# Editing a nanobody against a bacterial phytanoyl-CoA dioxygenase family protein

Target sequence: MGMISDSDVSQFDQLGYFITDVVIERDRLLAVRQEFDRLYHEGIEEAKSSGNLDNVKAAEGRRSYGEVHKKSQIVSDFVKSGIYLEACQKLIGADADLYWNQAAVKPPKIGKTFNWHQDSGYTETVPLAYITCWTAVSDSNLENGCIWIRPKSHQYGVFPHHQEDENDQVYAGLTAETSQVKELESAIPVEMKAGQVAIFSSLLLHMSGPNTSSCHYRHGFVPQYHVPGVILKKNNQLIGDQIPVLRANKKVD

Starting nanobody, numbered sequentially: QVQLQESGGGLVQAGGSLRLSCTTSGFTFSNYVLSWFRQAPGEEREFVGAISRIDGTADYADSVKGRFTISRDNAKNTFYLQMNSLKTEDTAVYYCAAVLLGAYRSTRGVDYWGQGTQVTVSS

In silico complex, binder last:
């Protein structure tokens, strides 16, 4: 028996998502968290060298780092963990690539909202969708800024997105324009223990609220996987990191 | 090259039956949810039914439930739409579709479309 059931795959097809049990060992999660802490401290030191206090404040308040696999051998190995390979096998097929990955860390007290968006809102690809494996590296709950999803929201294709500028309450990013759809499903919070993974379509609407806790960082790791050879729809050019993780149902080292 | 090719369309009298086939290539057939859609003149393309990639169960639009049956033959990379008790309202171009990670009931979830086959139900 694997970590992902037939029922999970059916739920993905119908609702756009499912959530695993705890499937990642504590020692792996601690190693990943230590890499995020290292990258955080390095980012602050780099900002200090600029001599601009606004850069330092920005670095202290935001812990999102793209392409973490390029900055950490531990994370480079982690993107090929068994749960991610099984997700690729059961949702994509025998061949899959890492498309993108990021650390999504939200500090206590000052961690802000990421507004409603789709991961596909950044680029429209062929094939249309990919999978997002939102991994709870530490506990994720309402108090420390867990994600929220709208079930079945993968049915509307890619919404228009606009650039949201950072302010005291909201992180910068793309925000979906959903006002044209009358009957979105109610949002639900996705509270997870460390080691659970929320696996969802890149077309699924999701957000996260602020971290209002006094002392609990919310550590998320968000690798994304696609069929090999994914292209940008508007110009037919290859896009994404294109790092093989599966070939012929076997892990690629 | 991904290809989906419908066949079996034609003219049939109301109350009759017709079986459509969709032959596929260029992707791993068993990994996809496979759907049928249809489009009447002047209307938007609408969902007819889909067959699960997991256990072969099917999901149908209310307008065809009980009259249409979807099946798949993984060995032949082909799936079928058996249409019984046809009504003039079933007249449309029928399209097969393949869906990997989008919503299978929505045209916006479809990764690949066939070219379509005309079904005409005469009174």
């Amino acid at each position: 028996m694997g970590m992902i059931s037939d029922s999970d795959v059916s739920q993905f097809d119908q609702l756009g998502y499912f959530i695993t049990d705890v499937v990642i060992e504590r020692d792996r999660l601690l190693a990943v968290r230590q890499e995020f802490d290292r990258l955080y401290h390095e980012g602050i030191e780099e900002a200090k060298s600029s001599g601009n206090l606004d850069n330092v404040k920005a670095a202290e308040g935001r812990r999102s780092y793209g392409e973490v696999h390029k900055k950490s051998q531990i994370v480079s190995d982690f993107v090929k963990s068994g749960i991610y390979l099984e997700a690729c096998q059961k949702l994509i097929g025998a061949d899959a690539d890492l498309y993108w990955n990021q650390a999504a860390v939200k500090p206590p007290k000052i961690g802000k909202t990421f507004n409603w968006h789709q991961d596909s809102g950044y680029t429209e690809t062929v094939p249309l969708a990919y999978i997002t494996c939102w991994t709870a590296v530490s506990d994720s709950n309402l108090e420390n800024g867990c994600i929220w999803i709208r079930p079945k929201s993968h049915q509307y294709g890619v919404f228009p997105h606009h650039q949201e500028d950072e302010n005291d309450q909201v992180y910068a990013g793309l925000t979906a324009e959903t006002s044209q759809v009358k009957e979105l499903e109610s949002a639900i919070p996705v509270e997870m223990k460390a080691g659970q993974v929320a696996i969802f379509s890149s077309l699924l609407l999701h957000m996260s609220g602020p971290n209002t806790s006094s002392c609990h960082y919310r550590h998320g790791f968000v690798p994304q996987y696609h069929v090999p050879g994914v292209i940008l729809k508007k110009n037919n050019q290859l896009i994404g990191d294109q790092i093989p993780v599966l070939r012929a149902n076997k892990k690629v080292d | 090259q991904v290809q989906l090719q419908e066949s079996g369309g034609g003219l049939v009298q109301a109350g009759g039956s017709l079986r459509l086939s969709c032959t596929t290539s260029g992707f791993t057939f068993s990994n996809y949810v496979l759907s049928w859609f249809r489009q009447a003149p002047g209307e938007e393309r609408e969902f007819v039914g889909a067959i699960s990639r997991i256990d072969g169960t099917a999901d149908y639009a209310d307008s065809v439930k009980g009259r249409f049956t979807i099946s798949r033959d993984n060995a032949k990379n082909t799936f079928y739409l058996q249409m019984n008790s046809l009504k003039t309202e079933d007249t449309a171009v029928y399209y097969c579709a393949a869906v990997l990670l989008g919503a299978y009931r929505s045209t916006r979830g479809v990764d690949y479309w066939g070219q379509g086959t005309q079904v005409t139900v005469s009174s």

Nothing here is measured: all structures and outcomes are predictions.

## Step 1

What does R53S + G102H + D111R + Y112E, spanning CDR2 and CDR3, do to the starting nanobody?

Prediction: It underperforms badly in silico, and the parent sequence stays. Binder R53 had a salt bridge to target D13 and a hydrogen bond to the target's L91 backbone, while binder D111 bonded to the backbone of target L128. Serine cannot form that bridge, and histidine may crowd position 102, but the variant has no reliable pose and no one edit can be blamed.

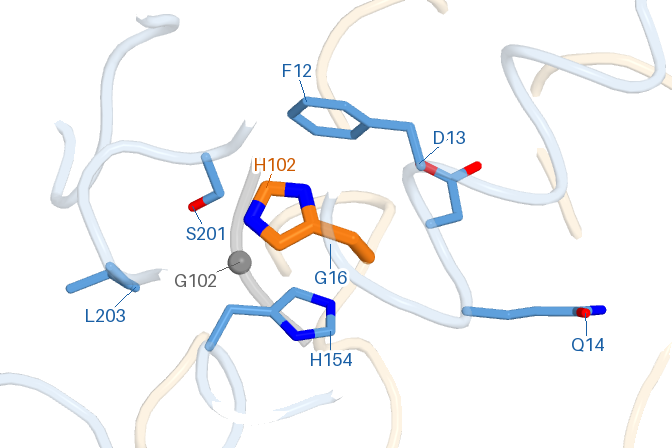
G102H overlaid on the parent's pose, with the old residue gray, the new one orange and target residues, including H154, S201 and L203, blue. Here and below, any dashes link polar atoms that lie close in one sampled model; only those that persist from model to model count as bonds in the text.

## Step 2

How does R53F + I54N + L101I + G102Q fare in the same loops?

Prediction: Predicted affinity falls, so the edits are dropped. In the parent sequence, I54 rests on target D6 and V9, and binder L101 sits among target F12, L91, A129, Y130 and I131. Reshaping these contacts or losing the R53 salt bridge could be responsible, though the variant's placement is too uncertain to tell.

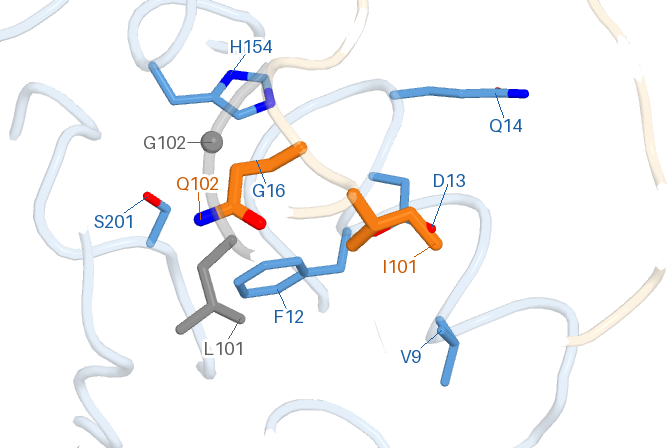
L101I + G102Q overlaid on the parent's pose, near target F12, H154 and S201.

## Step 3

What follows from L100V alone, in CDR3?

Prediction: Predicted affinity falls sharply, and leucine stays. Binder L100 lies against target I92, whereas the valine variant finds no convincing pose. Valine is shorter and branches next to the backbone, which may distort the loop.

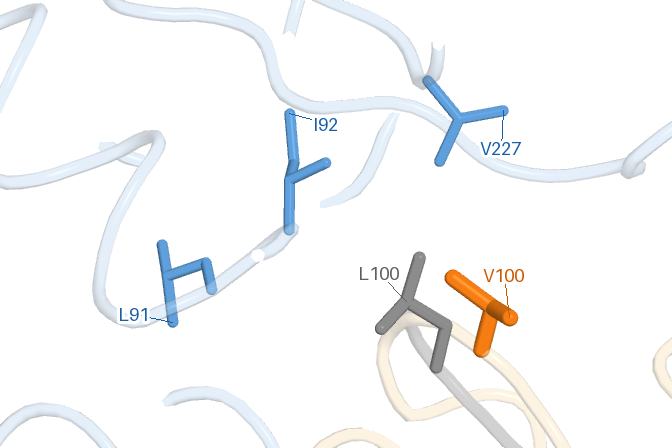
L100V beside target L91, I92 and V227.

## Step 4

How does V33Y, in CDR1, compare with the parent sequence?

Prediction: It underperforms by a wide margin in silico and is discarded. Binder V33 fits against D13 on a target helix. With tyrosine, the complex cannot be modelled confidently, perhaps because the ring needs more room than the helix leaves.

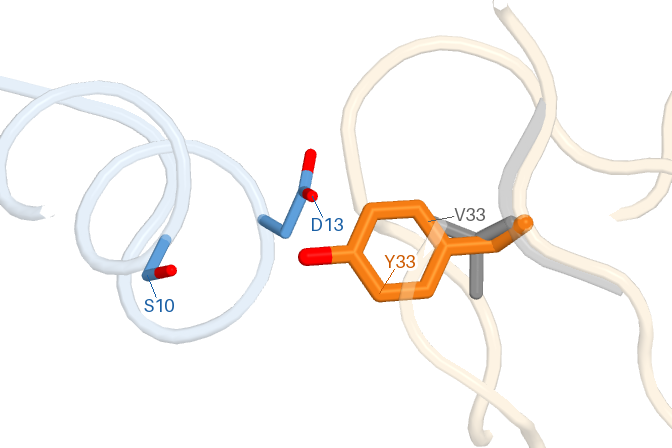
V33Y overlaid on the parent's pose, beside target S10 and D13.

## Step 5

What is the effect of N31T + L101W + S106L + D111V, across CDR1 and CDR3?

Prediction: Computed affinity falls steeply, and none of the edits is kept. Binder S106 and D111 had hydrogen bonds to the target backbone at Q155 and L128, which leucine and valine side chains cannot make. Tryptophan may also overfill the space around position 101. No dependable pose emerges to separate these possibilities.

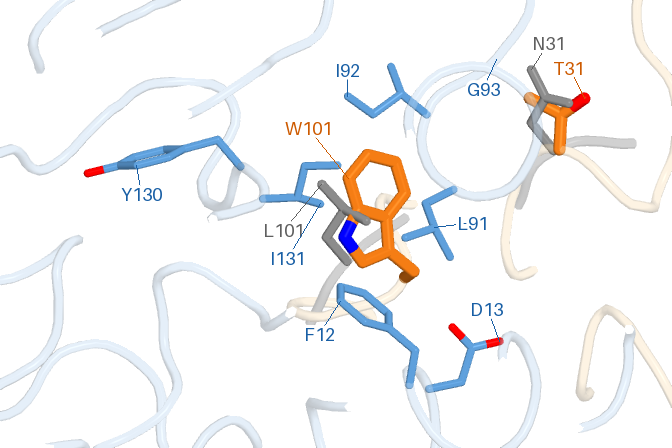
N31T + L101W with target F12, L91, I92, Y130 and I131.

## Step 6

What happens with I54V, in CDR2?

Prediction: Predicted affinity rises, and V54 enters the parent sequence. Valine touches target D6 and V9 just as isoleucine does. The smaller side chain may sit more comfortably on this helix, but the unchanged contacts do not explain the gain.

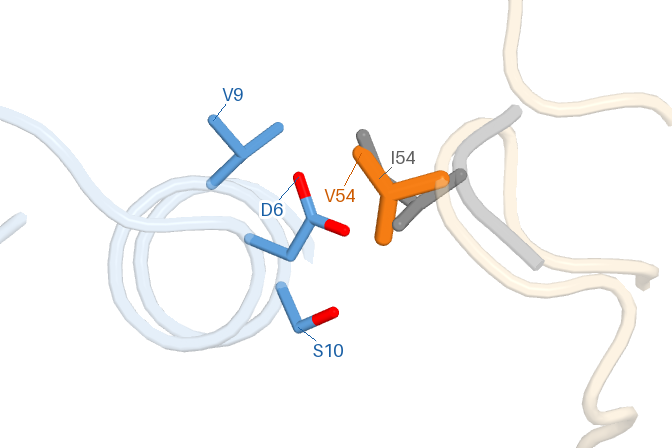
I54V beside target D6, V9 and S10.

## Step 7

How does the nanobody respond to L100I, in CDR3?

Prediction: It underperforms heavily in silico, so L100 remains. In this parent sequence, leucine only grazes target D13, L91, I92 and V227, yet its isomer leaves the pose unresolved. Isoleucine and valine both branch at the beta carbon, which suggests that shape matters more here than hydrophobicity.

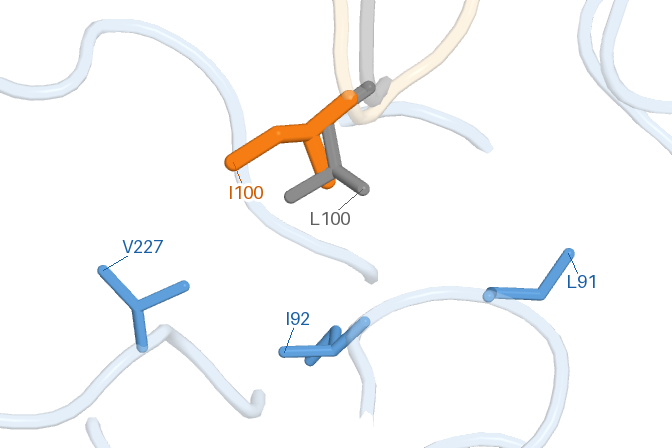
L100I near target L91, I92 and V227.

## Step 8

Where does L34M + S106N + V110I + D111N, in CDR1 and CDR3, leave the design?

Prediction: It outperforms the parent sequence in silico, and all four edits carry forward. Binder positions 34 and 110 have no lasting target contact before or after, and 111 stays marginal. N106 loses the serine's hydrogen bond to target Q155, but binder Y104 now packs against Q155 and bonds to it through its own backbone. Other contacts go, including the bond from the binder's L101 backbone to target S201. The loop seems to resettle, and no single edit can take the credit.

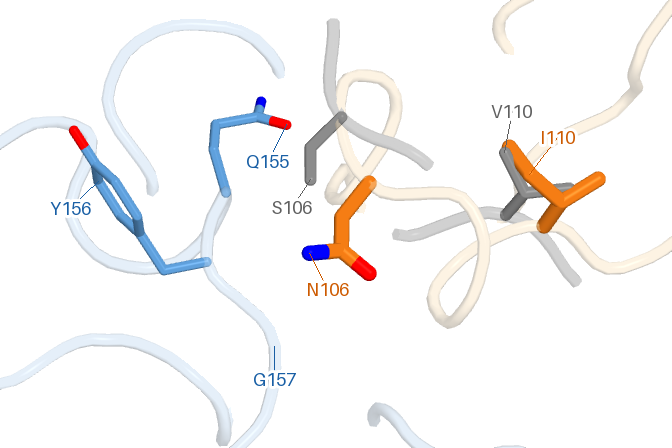
S106N + V110I with target Q155, Y156 and G157.

## Step 9

What does L100N do in CDR3?

Prediction: Predicted affinity holds about level, and the parent sequence keeps leucine. Asparagine trades light contact with target L91, I92 and V227 for hydrogen bonds to the L91 and I92 backbone. Like leucine, it branches farther out than the beta carbon, consistent with a position that cares about shape more than polarity.

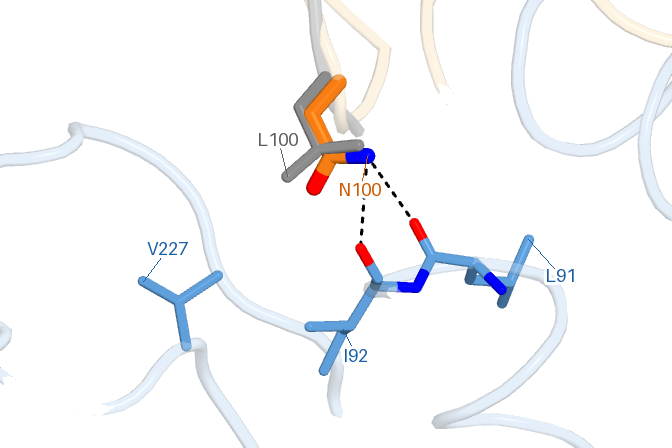
L100N alongside target L91, I92 and V227.

## Step 10

What comes of Y104E, also in CDR3?

Prediction: Modelled affinity falls a long way, and tyrosine stays. Binder Y104 lies against target D13, Q14 and Q155, while glutamate merely brushes D13 and Q155. The backbones of binder residues 104 and 105 both lose their bonds to Q155, although binder L101 regains its bond to target S201. Losing the ring and placing a negative charge near D13 are both plausible causes.

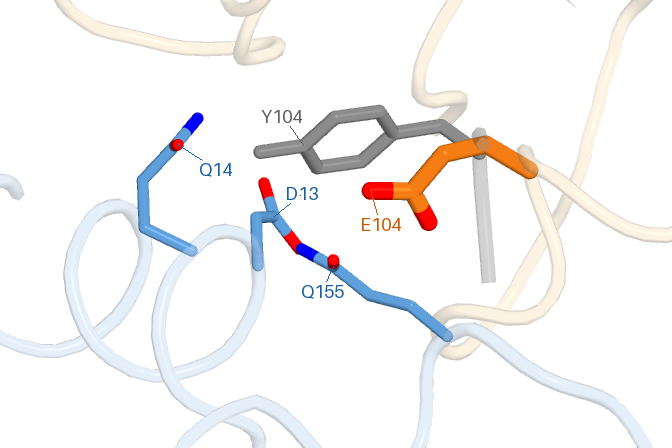
Y104E beside target D13, Q14 and Q155.

## Step 11

How does the CDR3 edit L101R perform?

Prediction: It underperforms severely in silico and is set aside. Binder L101 occupies a largely hydrophobic pocket formed by target F12, L91, I92, A129, Y130 and I131. Arginine yields no trustworthy pose, probably because burying a long, charged side chain there is costly.

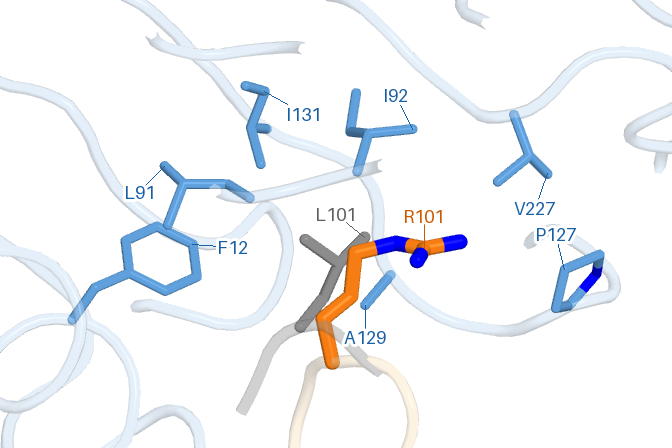
L101R with target F12, L91, I92, A129 and I131.

## Step 12

What results from R108E, farther along CDR3?

Prediction: Computed affinity rises, and E108 joins the parent sequence. Arginine skims target L128 and V158, and glutamate does much the same while also brushing G157. Binder Y104 stops packing against target D13. These contacts offer no clear explanation, though the charge reversal may influence how the loop sits.

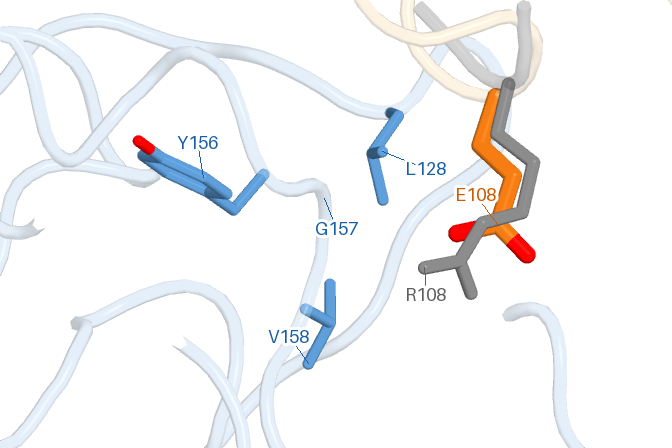
R108E near target L128, Y156, G157 and V158.

## Step 13

How does V54T + V99S + N106S + E108R, in CDR2 and CDR3, compare?

Prediction: It underperforms greatly in silico, leaving the parent sequence unchanged. Binder T54 keeps contact with target D6 and V9 but loses S10. Hydrogen bonds also vanish between binder D55 and target S10, and between the binder's G102 and Y104 backbones and target Q155. Undoing the favorable R108E probably contributes, but its share cannot be separated from the others.

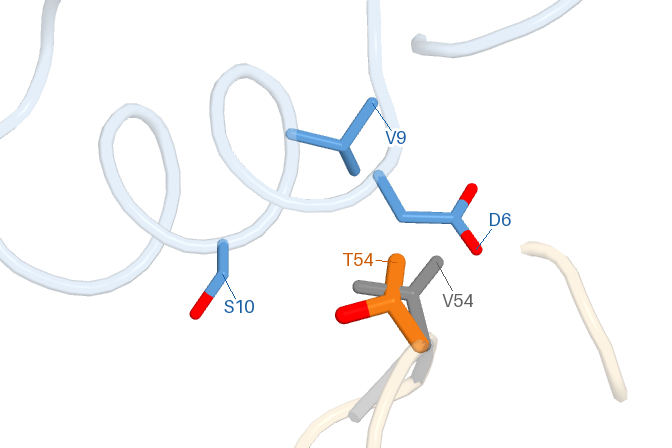
V54T beside target D6, V9 and S10.

## Step 14

What changes with G109I, in CDR3?

Prediction: Predicted affinity falls, so glycine is retained. Binder G109 scarcely reaches target L128, whereas isoleucine presses against target G157 and L203. Binder S52, Y104 and N106 gain contacts with target S10, D13 and Q155 respectively, while binder V54 loses target S10 and binder N106 loses target Y156. The contacts alone do not account for the decline; the loop may need glycine's flexibility.

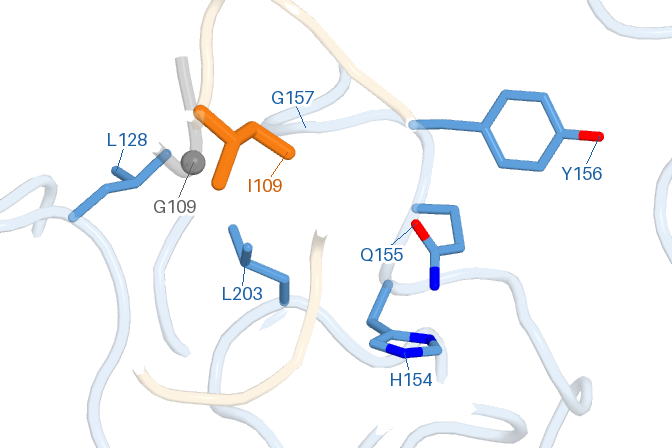
G109I with target L128, G157 and L203.

## Step 15

How does G102L, in the same loop, fare?

Prediction: Modelled affinity falls sharply, and the edit is dropped. The backbone of binder G102 forms hydrogen bonds with target H154 and Q155, but leucine holds no stable target contact. Binder L101 gains target I92, while binder N106 loses target Y156. A bulky side chain probably prevents the backbone's close approach.

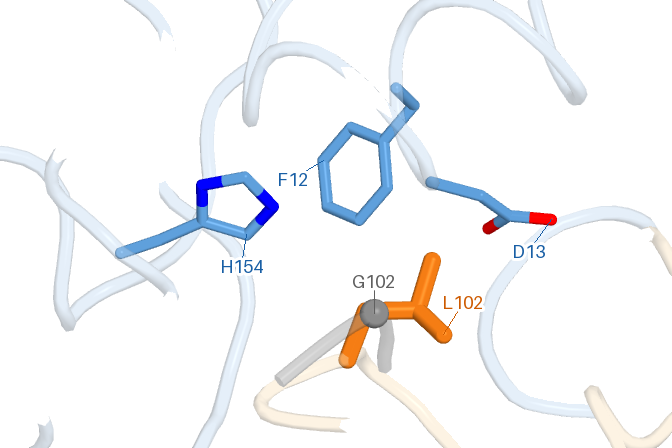
G102L near target F12, D13 and H154.

## What this target wants from a binder

The best design carries L34M + I54V + S106N + R108E + V110I + D111N. It far outperforms the start in silico, and its interface is predicted with confidence.

Final sequence: QVQLQESGGGLVQAGGSLRLSCTTSGFTFSNYVMSWFRQAPGEEREFVGAISRVDGTADYADSVKGRFTISRDNAKNTFYLQMNSLKTEDTAVYYCAAVLLGAYRNTEGINYWGQGTQVTVSS

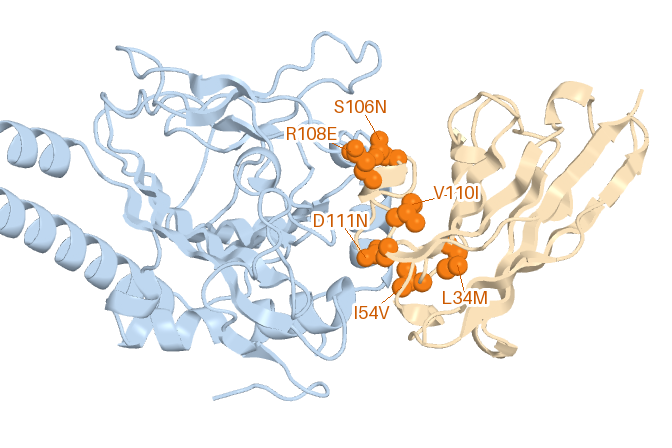
The final complex, with the target pale blue, the binder pale orange and side chains that differ from the start as orange spheres.

Along the target helix bearing D6, V9, S10 and D13, the predictions favor compact valines at binder positions 33 and 54. The best design also keeps R53 for a salt bridge to target D13 and D55 for a hydrogen bond to target S10, though neither is tested alone.

In CDR3, they favor leucine at 101 for the hydrophobic pocket, glycine at 102 for backbone bonds to target H154 and Q155, and tyrosine at 104 against Q155. Binder R105 and N106 extend this contact across target Q155 and Y156. Position 100 accepts leucine or asparagine, and 108 does better with glutamate than arginine.

The predictions disfavor beta branching at binder position 100, arginine at 101, glutamate at 104, and added bulk at 33, 102 or 109.